# Fitting an antibody to a halobacterial PRC-barrel protein

This site mixes acidic and basic side chains with exposed backbone and small nonpolar patches. A binder has to cover the nonpolar surface without depriving the polar groups of partners. The target is a PRC-barrel domain-containing protein from Halobacteria, and the binder is an antibody Fv.

Target: MTTVLASTLSETPVMGADGTEIGTVHNVTMNVETGALRHVLVTPTADTVRGFDRNDDGKIVVPAHCLSDIDDYLIVDRTKRD

Starting design: VH: EVQLQQPGPVLVKPGASVRMSCKASGYTFTSGQMNWVKQSHGKSLEWIGIIFTRYREAKYNQKFKGKATLTVDTSSSTAYMELNSLTSEDSAVYYCTRNSYNYYGEVKLDYWGQGTSVTVSS VL: DVVLTQTPLSLPVNIGDQASISCKSTKSLLNFDGNNLLDWYLQKPGQSPQLLIYLASNRYSGVPDRFSGSGSGTDFTLKISRVEAEDLGVYYCFQMAGEHTFGSGTKLEIK

A model of the two together, with the target as the first chain:
Amino acid sequence: MTTVLASTLSETPVMGADGTEIGTVHNVTMNVETGALRHVLVTPTADTVRGFDRNDDGKIVVPAHCLSDIDDYLIVDRTKRD
Amino acid sequence: EVQLQQPGPVLVKPGASVRMSCKASGYTFTSGQMNWVKQSHGKSLEWIGIIFTRYREAKYNQKFKGKATLTVDTSSSTAYMELNSLTSEDSAVYYCTRNSYNYYGEVKLDYWGQGTSVTVSS
Amino acid sequence: DVVLTQTPLSLPVNIGDQASISCKSTKSLLNFDGNNLLDWYLQKPGQSPQLLIYLASNRYSGVPDRFSGSGSGTDFTLKISRVEAEDLGVYYCFQMAGEHTFGSGTKLEIK
Repeated sequence: MTTVLASTLSETPVMGADGTEIGTVHNVTMNVETGALRHVLVTPTADTVRGFDRNDDGKIVVPAHCLSDIDDYLIVDRTKRD
Repeated sequence: EVQLQQPGPVLVKPGASVRMSCKASGYTFTSGQMNWVKQSHGKSLEWIGIIFTRYREAKYNQKFKGKATLTVDTSSSTAYMELNSLTSEDSAVYYCTRNSYNYYGEVKLDYWGQGTSVTVSS
Repeated sequence: DVVLTQTPLSLPVNIGDQASISCKSTKSLLNFDGNNLLDWYLQKPGQSPQLLIYLASNRYSGVPDRFSGSGSGTDFTLKISRVEAEDLGVYYCFQMAGEHTFGSGTKLEIK
């Protein structure tokens, strides 16, 4: 089980498994009862980044189950859905 | 216009390492990613990995973790792949191919190098 | 791993015939934005692979309109309406939905 500080995730590159550039991490959401990561909120790199829900602040909302790698960068599997 | 230039055939000894290049021209190098693909003689294609050229971060096919190392030199618009601990099973043609996407986020591998043939003498 | 199963593995044809190649995936290749992350490539003898169809159905620039791709989710088809000699070679499907994989290939050859 990998543990990271939430503050360390800020500005981490977020890339699609298909080779697209998505953006950088803005923040995360968690289930307060379990502590489980629910979403990663991403600042998009360009106005052309599509296919994701956006919150009121224009951040891309990535469900945690779509993350395939977590390291110095995050990889999003764009075929996974809630 | 877009070109991916790979070196000609190489002969290497078992146990050695080889580093091969893929020099890109005709586009902004960091606007696309670089993939590497292996083709053993008479066999299908195997994806080795992708390197995100802007961030210099690589993701590998699990089979090639520890075998292949992908790097880039953005100042020379060149991608590199190093294969270590070579065996006869590493004898193959290795292609580089760029991952590009358009304004609408449509992804494709539209340009391929001519391939580098690696022969491991064993 | 996502496995792509191509059928047939060998497809003998006469020039002018219609050809149809199937690619089936063990997992859905449909992404969030409605695109199917599956490409089709042709490798002619002695050449690098060349892109024919991207995102299941989009014909790449310069590819003749006799080539068409269809399908969604797990089942995909490449069709050639009238085979020409320049179409001979090995056809591969390729998925980008995770750890990228190629199909095993379909050799299109003269009867």

All structures and effects on binding described here come from prediction, not from laboratory tests.

Heavy-chain residues are prefixed H: and light-chain residues L:, while unprefixed residues belong to the target. Numbering runs sequentially along each chain. Each mutant is built on and compared with the baseline, the best design so far.

## The heavy-chain loops and CDR-L1

Problem: What does H:Y103R do in CDR-H3?

Solution: Predicted binding is weaker. The tyrosine rests against T48, whereas the arginine mutant cannot be placed reliably on the target. A flexible, charged side chain may be a poor substitute for a flat ring here.

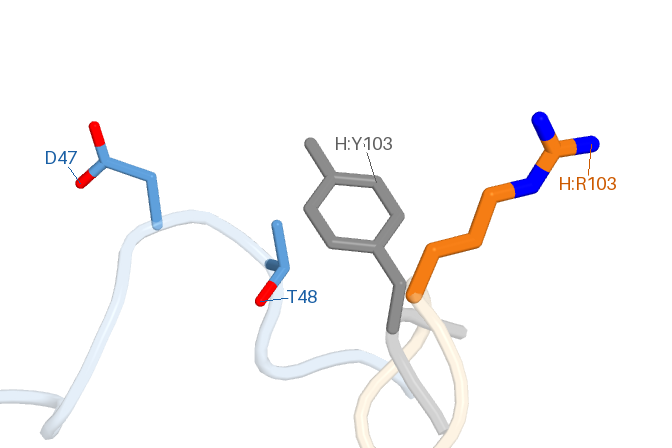
H:Y103R beside D47 and T48, with the old side chain gray, the new one orange and target residues blue. The close-ups each come from a single predicted structure, whose polar contacts are dashed; only those that persist from model to model count as bonds in the text.

Problem: How does H:Y104W/L:F32Y fare, in CDR-H3 and CDR-L1?

Solution: It is inferior by the score. In the baseline, H:Y104 leans on R50, and L:F32 lies among G51, F52, C66, R78, K80 and R81. Both swaps enlarge a ring, but the mutant's pose is too uncertain to show whether either causes crowding.

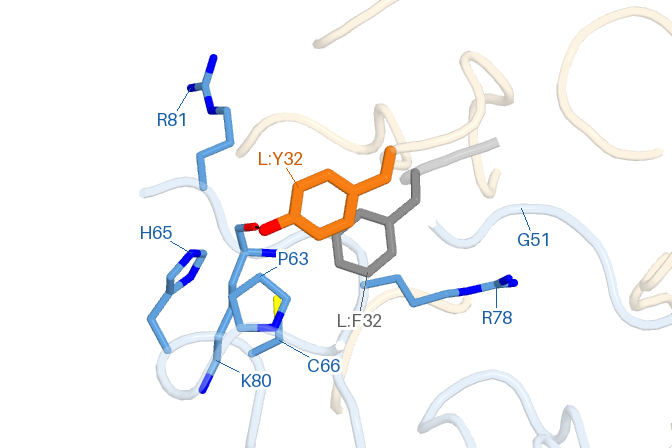
L:F32Y with G51, C66, R78 and K80.

Problem: What follows from H:F52I/H:Y55N in CDR-H2?

Solution: Predicted affinity falls. H:F52 covers M15 and G19, while H:Y55 covers P13, M15 and E21. Removing both rings plausibly strips the cover from this largely nonpolar patch, though no dependable pose emerges to confirm it.

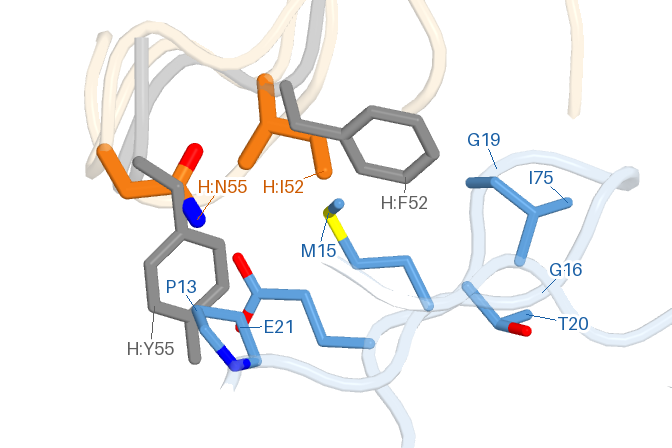
H:F52I/H:Y55N laid onto the baseline pose, near P13, M15, G19 and E21.

Problem: What happens with L:F32K alone?

Solution: The swap is predicted to be harmful, and the mutant's placement is uncertain. The phenylalanine's neighbours include R78, K80 and R81, so a lysine may be repelled by their positive charges.

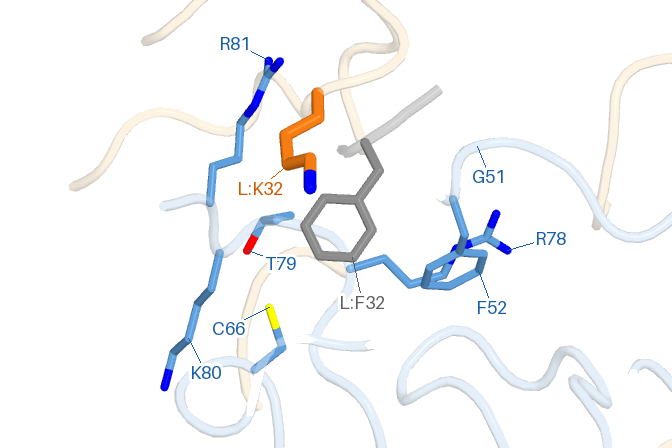
L:F32K laid onto the baseline pose, near R78, K80 and R81.

Problem: What is the effect of H:R54Y in CDR-H2?

Solution: The modelled interaction gets weaker. The arginine forms a salt bridge with E21, which neutral tyrosine cannot reproduce. That loss is a likely cause, although the mutant yields no trustworthy pose.

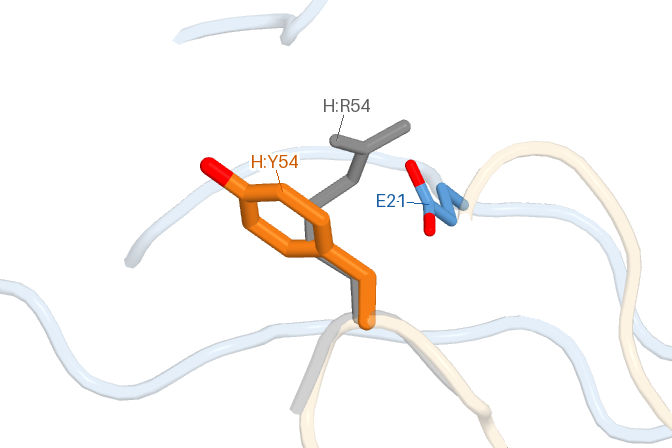
H:R54Y laid onto the baseline pose, beside E21.

Problem: How does H:F52I/L:H100W compare, pairing CDR-H2 with CDR-L3?

Solution: Predicted binding weakens, and the model cannot settle on a complex. Isoleucine replaces the flat face over M15 and G19, while bulky tryptophan replaces a histidine next to D18. Either could be responsible.

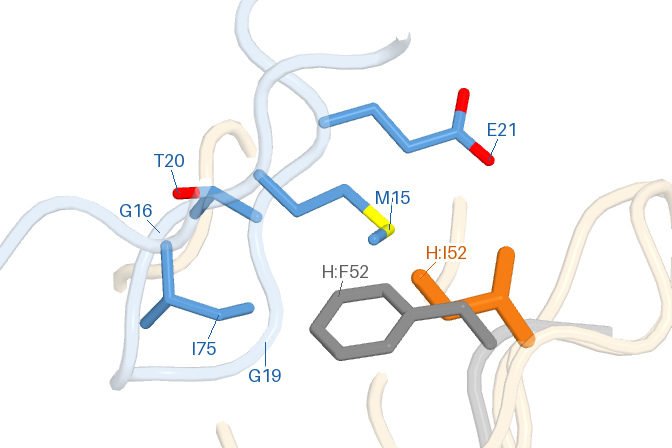
H:F52I laid onto the baseline pose, near M15 and G19.

Problem: What comes of H:G105S/L:F32Y?

Solution: This mutant is inferior by the score, with no reliable pose. H:G105, in CDR-H3, only grazes T20, but serine could restrict the loop's shape. L:F32Y has now appeared in two unfavorable pairs, which casts suspicion on it without isolating its effect.

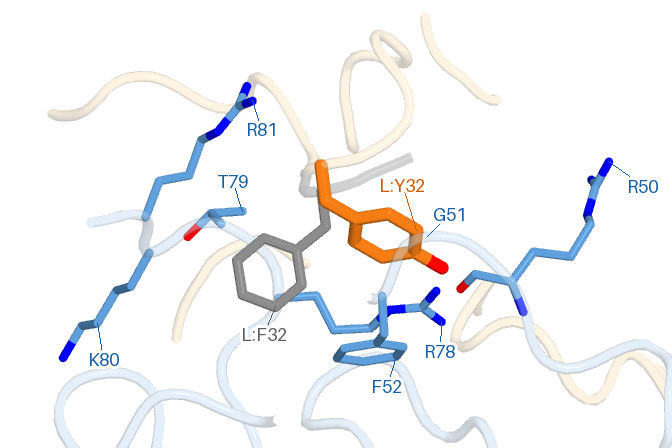
L:F32Y laid onto the baseline pose, near G51, F52, R78 and K80.

## Around target D18 and D72

Problem: What does L:N31Q/L:L37F do in CDR-L1?

Solution: Predicted affinity drops. L:N31 touches R78 and L:L37 touches D18. Both replacements are larger and may not fit, but the mutant's position is too doubtful to tell.

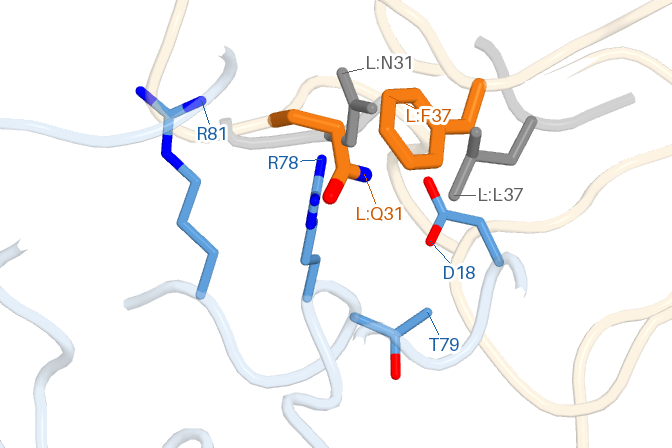
L:N31Q/L:L37F near D18 and R78.

Problem: How does CDR-L3 respond to L:A97S/L:H100I?

Solution: The pair is predicted to be harmful and leaves the pose unresolved. L:A97 only brushes D77 and T79, while L:H100 sits against D18. Isoleucine removes a polar ring from beside that acid, which may matter, but the serine could also contribute.

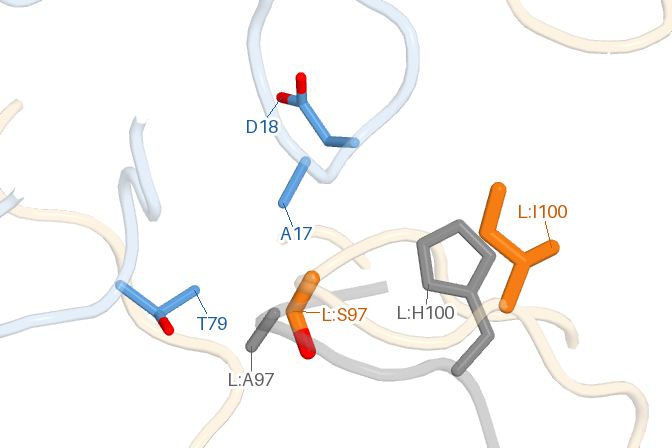
L:A97S/L:H100I near A17, D18 and T79.

Problem: What follows from H:E57K/L:M96L, in CDR-H2 and CDR-L3?

Solution: Predicted binding is stronger, and this mutant becomes the baseline. The glutamate sits close to the like-charged D72, whereas lysine forms a salt bridge with it and keeps the contact with Y73. Leucine touches D18 as methionine does, and H:Y101 gains packing against G19. The charge reversal is an appealing explanation, but the paired result cannot establish it.

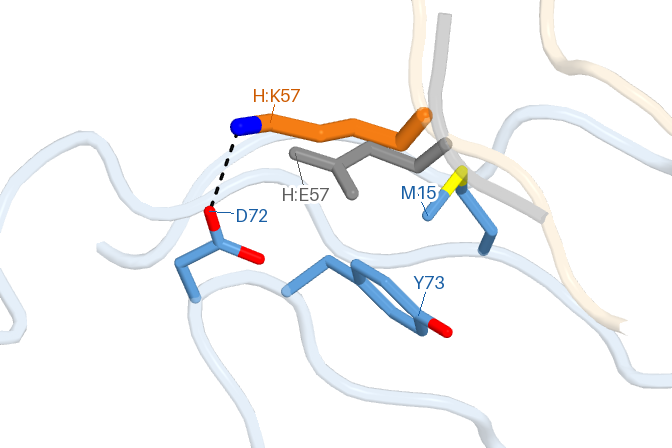
H:E57K with M15, D72 and Y73.

Problem: What happens with L:L96K/L:A97H in CDR-L3?

Solution: Predicted affinity falls sharply, and no credible pose remains. The leucine lies against D18, and the alanine skims A17, D77 and T79. Lysine might seem a natural partner for D18, but a confined charge is costly unless well paired, and histidine adds bulk next door.

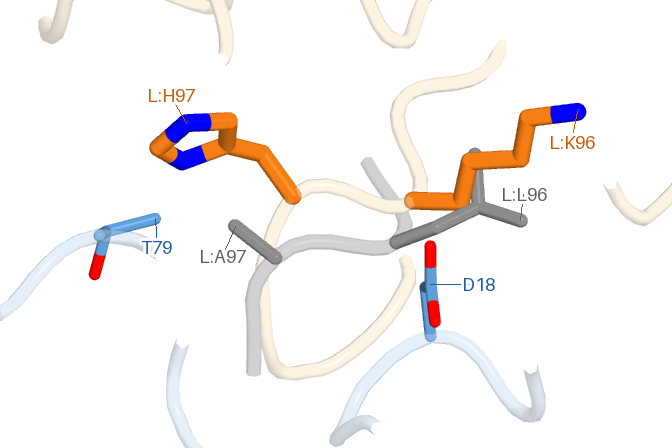
L:L96K/L:A97H near D18 and T79.

## The G19 loop and its flanks

Problem: How does H:Y101H/H:E106G fare in CDR-H3?

Solution: The pair is predicted to be harmless but no help, so the baseline stays. The tyrosine contacts G19 and T20 and hydrogen-bonds to the G19 backbone, while histidine rests on E21 instead. Glycine gives up a marginal contact with R50, and H:K59 leaves I75. These contacts appear to be replaceable.

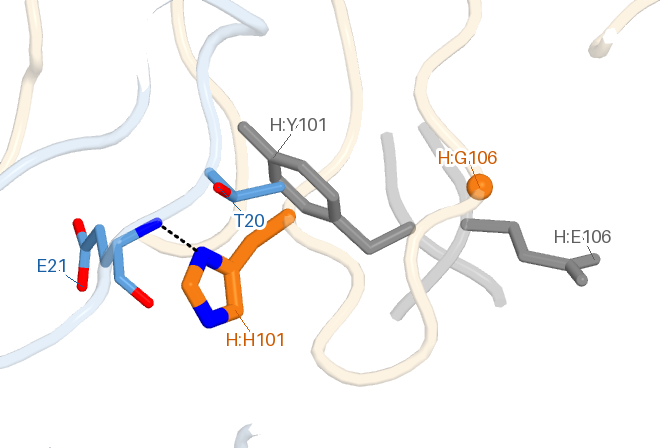
H:Y101H/H:E106G near T20 and E21, with the old binder laid onto the new pose.

Problem: What is the effect of H:Y55F/L:F32V?

Solution: The modelled interaction gets much stronger, and both swaps are carried forward. Without the hydroxyl, H:F55 keeps P13, M15 and E21 and adds T24. Valine sheds the contacts with G51, F52, C66 and K80, yet still packs against R78 and keeps the backbone hydrogen bond to it. In CDR-H3, H:Y101 moves from G19 to E21, and H:Y103 gains A46 and T48.

A smaller side chain at L:32 may let the loops seat better, or phenylalanine may better suit the nonpolar patch. Neither swap is tested alone.

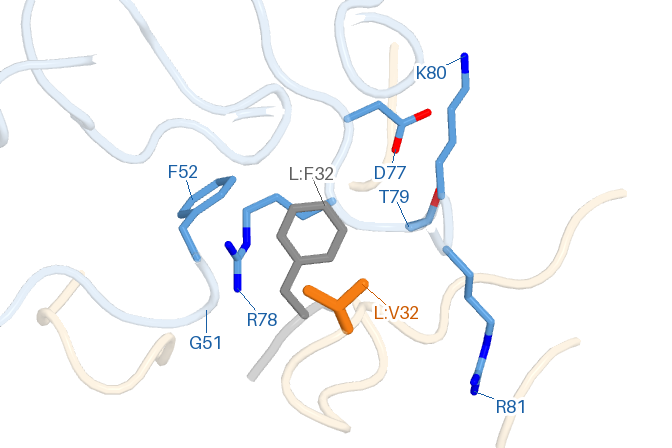
L:F32V with G51, F52, R78 and K80.

Problem: What comes of H:K57L/H:Y104D?

Solution: Predicted binding is far weaker. Leucine touches P13 and Y73 but loses the lysine's contact with M15 and salt bridge to D72. Aspartate finds no stable partner, even though the tyrosine it replaces grazes the positive R50. H:Q33 also loses its hydrogen bond to the G19 backbone, and H:Y103 leaves V49. The disturbance spreads beyond the swaps and cannot be assigned to either one.

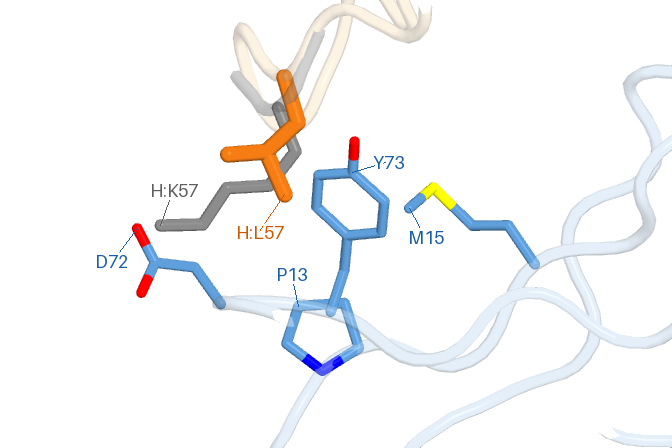
H:K57L with P13, M15, D72 and Y73.

Problem: What does H:N99L do at the base of CDR-H3?

Solution: Predicted affinity rises, giving a new baseline. The asparagine makes only glancing contact with D18 and G19 by this stage, whereas leucine packs against G19. Glycine has no side chain, so its exposed backbone plausibly suits a nonpolar neighbour. H:R54 gains a salt bridge to D47, H:F55 reaches G23 and H:K57 reaches P13, although H:Q33 stops packing on G19 and H:Y103 leaves A46 and T48.

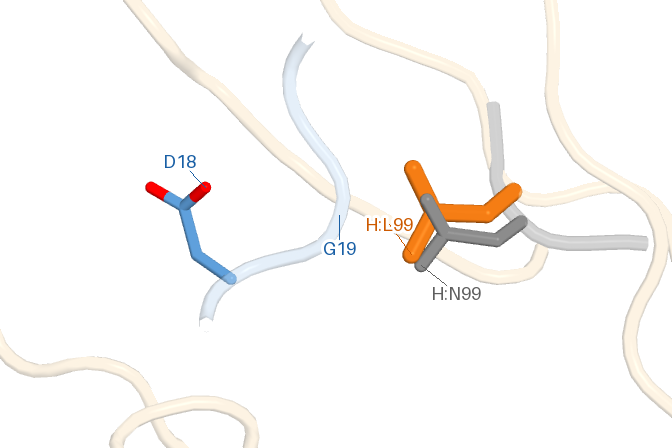
H:N99L beside D18 and G19.

## The M15 patch and the R50 edge

Problem: How does H:F52I/H:N102V compare?

Solution: It is far inferior by the score. Isoleucine still touches M15 and G19, and valine merely trades a faint contact with V49 for one with T48. Elsewhere, the H:Q33 bond to G19, the H:R54 bridge to D47 and the H:K57 contact with M15 disappear. New contacts, including H:Y104 with G16 and D18, do not compensate. The phenylalanine may hold its neighbours in position, though the valine's role is unresolved.

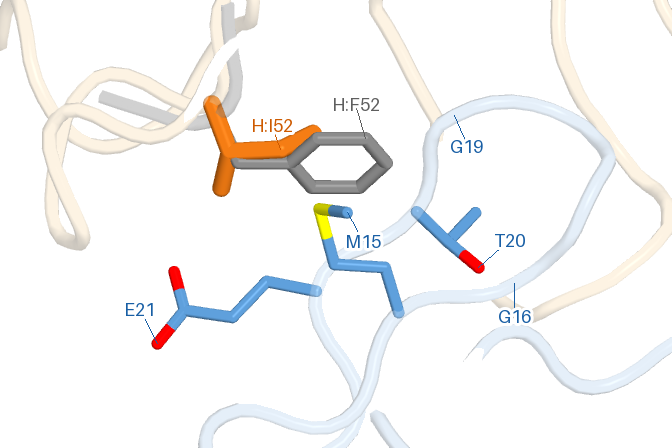
H:F52I with M15, G16 and G19.

Problem: What happens with H:Y104H?

Solution: Predicted binding is essentially unchanged, and the swap is not kept. Histidine lies against R50 as tyrosine does and adds a hydrogen bond to it. At an exposed edge, such a bond may do little more than replace one to water.

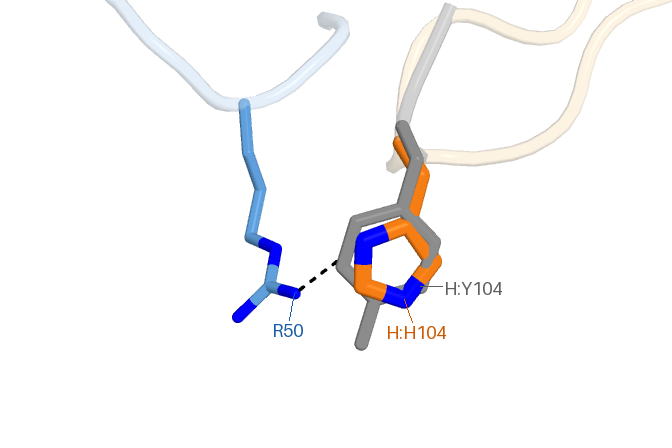
H:Y104H beside R50.

Problem: What follows from H:K57E?

Solution: Predicted affinity holds about level, so the baseline keeps lysine. Glutamate loses the P13 contact and the D72 salt bridge and brings like charges together again. It still touches M15 and Y73, and the H:A58 backbone gains a hydrogen bond to Y73. The bridge therefore seems dispensable in this design, which cautions against crediting it for the earlier gain or blaming its loss for the H:K57L/H:Y104D result.

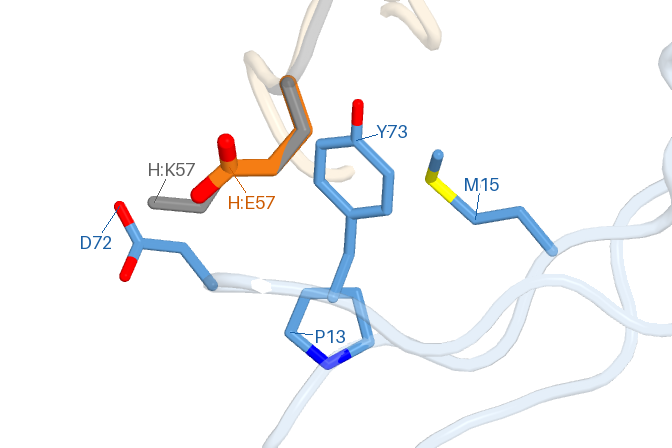
H:K57E with P13, M15, D72 and Y73.

## What this target wants

The best design carries H:Y55F/H:E57K/H:N99L/L:F32V/L:M96L. It is far superior to the start by the score, and its interface is predicted with confidence.

Final design: VH: EVQLQQPGPVLVKPGASVRMSCKASGYTFTSGQMNWVKQSHGKSLEWIGIIFTRFRKAKYNQKFKGKATLTVDTSSSTAYMELNSLTSEDSAVYYCTRLSYNYYGEVKLDYWGQGTSVTVSS VL: DVVLTQTPLSLPVNIGDQASISCKSTKSLLNVDGNNLLDWYLQKPGQSPQLLIYLASNRYSGVPDRFSGSGSGTDFTLKISRVEAEDLGVYYCFQLAGEHTFGSGTKLEIK

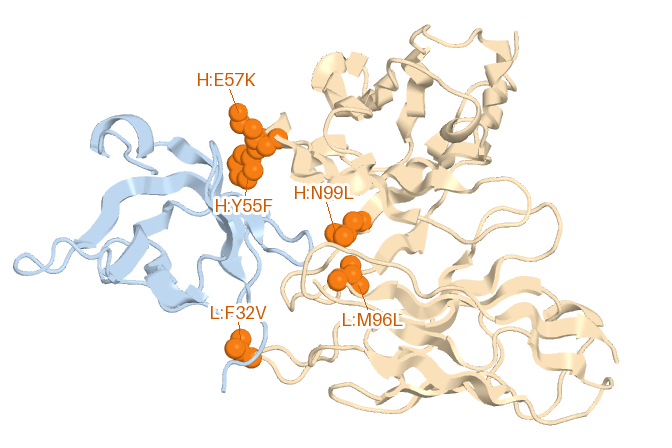
The final complex, with the target pale blue, the binder pale orange and side chains that differ from the start as orange spheres.

The predictions favor nonpolar cover over P13, M15 and G19, supplied by phenylalanines at H:52 and H:55 and leucine at H:99. Polar partners surround this patch: H:Q33 bonds to the G19 backbone, and H:R54 pairs with E21 and D47. CDR-H3 rings follow the target's D47 to R50 loop, with tyrosine favored over arginine at H:103 and either tyrosine or histidine accepted at H:104. Charge at H:57 appears to matter little.

On the light chain, the favored design has a small valine at L:32, backbone-bonded to R78, and an aspartate at L:33 that pairs with the same arginine. L:L96 rests against D18, and L:H100 bonds to the A17 backbone.

The predictions argue against lysine at L:32 and tyrosine at H:54. Tested only in pairs, isoleucine at H:52, tyrosine at L:32 and added bulk around D18 also look unfavorable. Above all, they favor fit over simple charge matching, since placing an opposite charge near D18 or R50 brings no predicted gain in the pairs tried.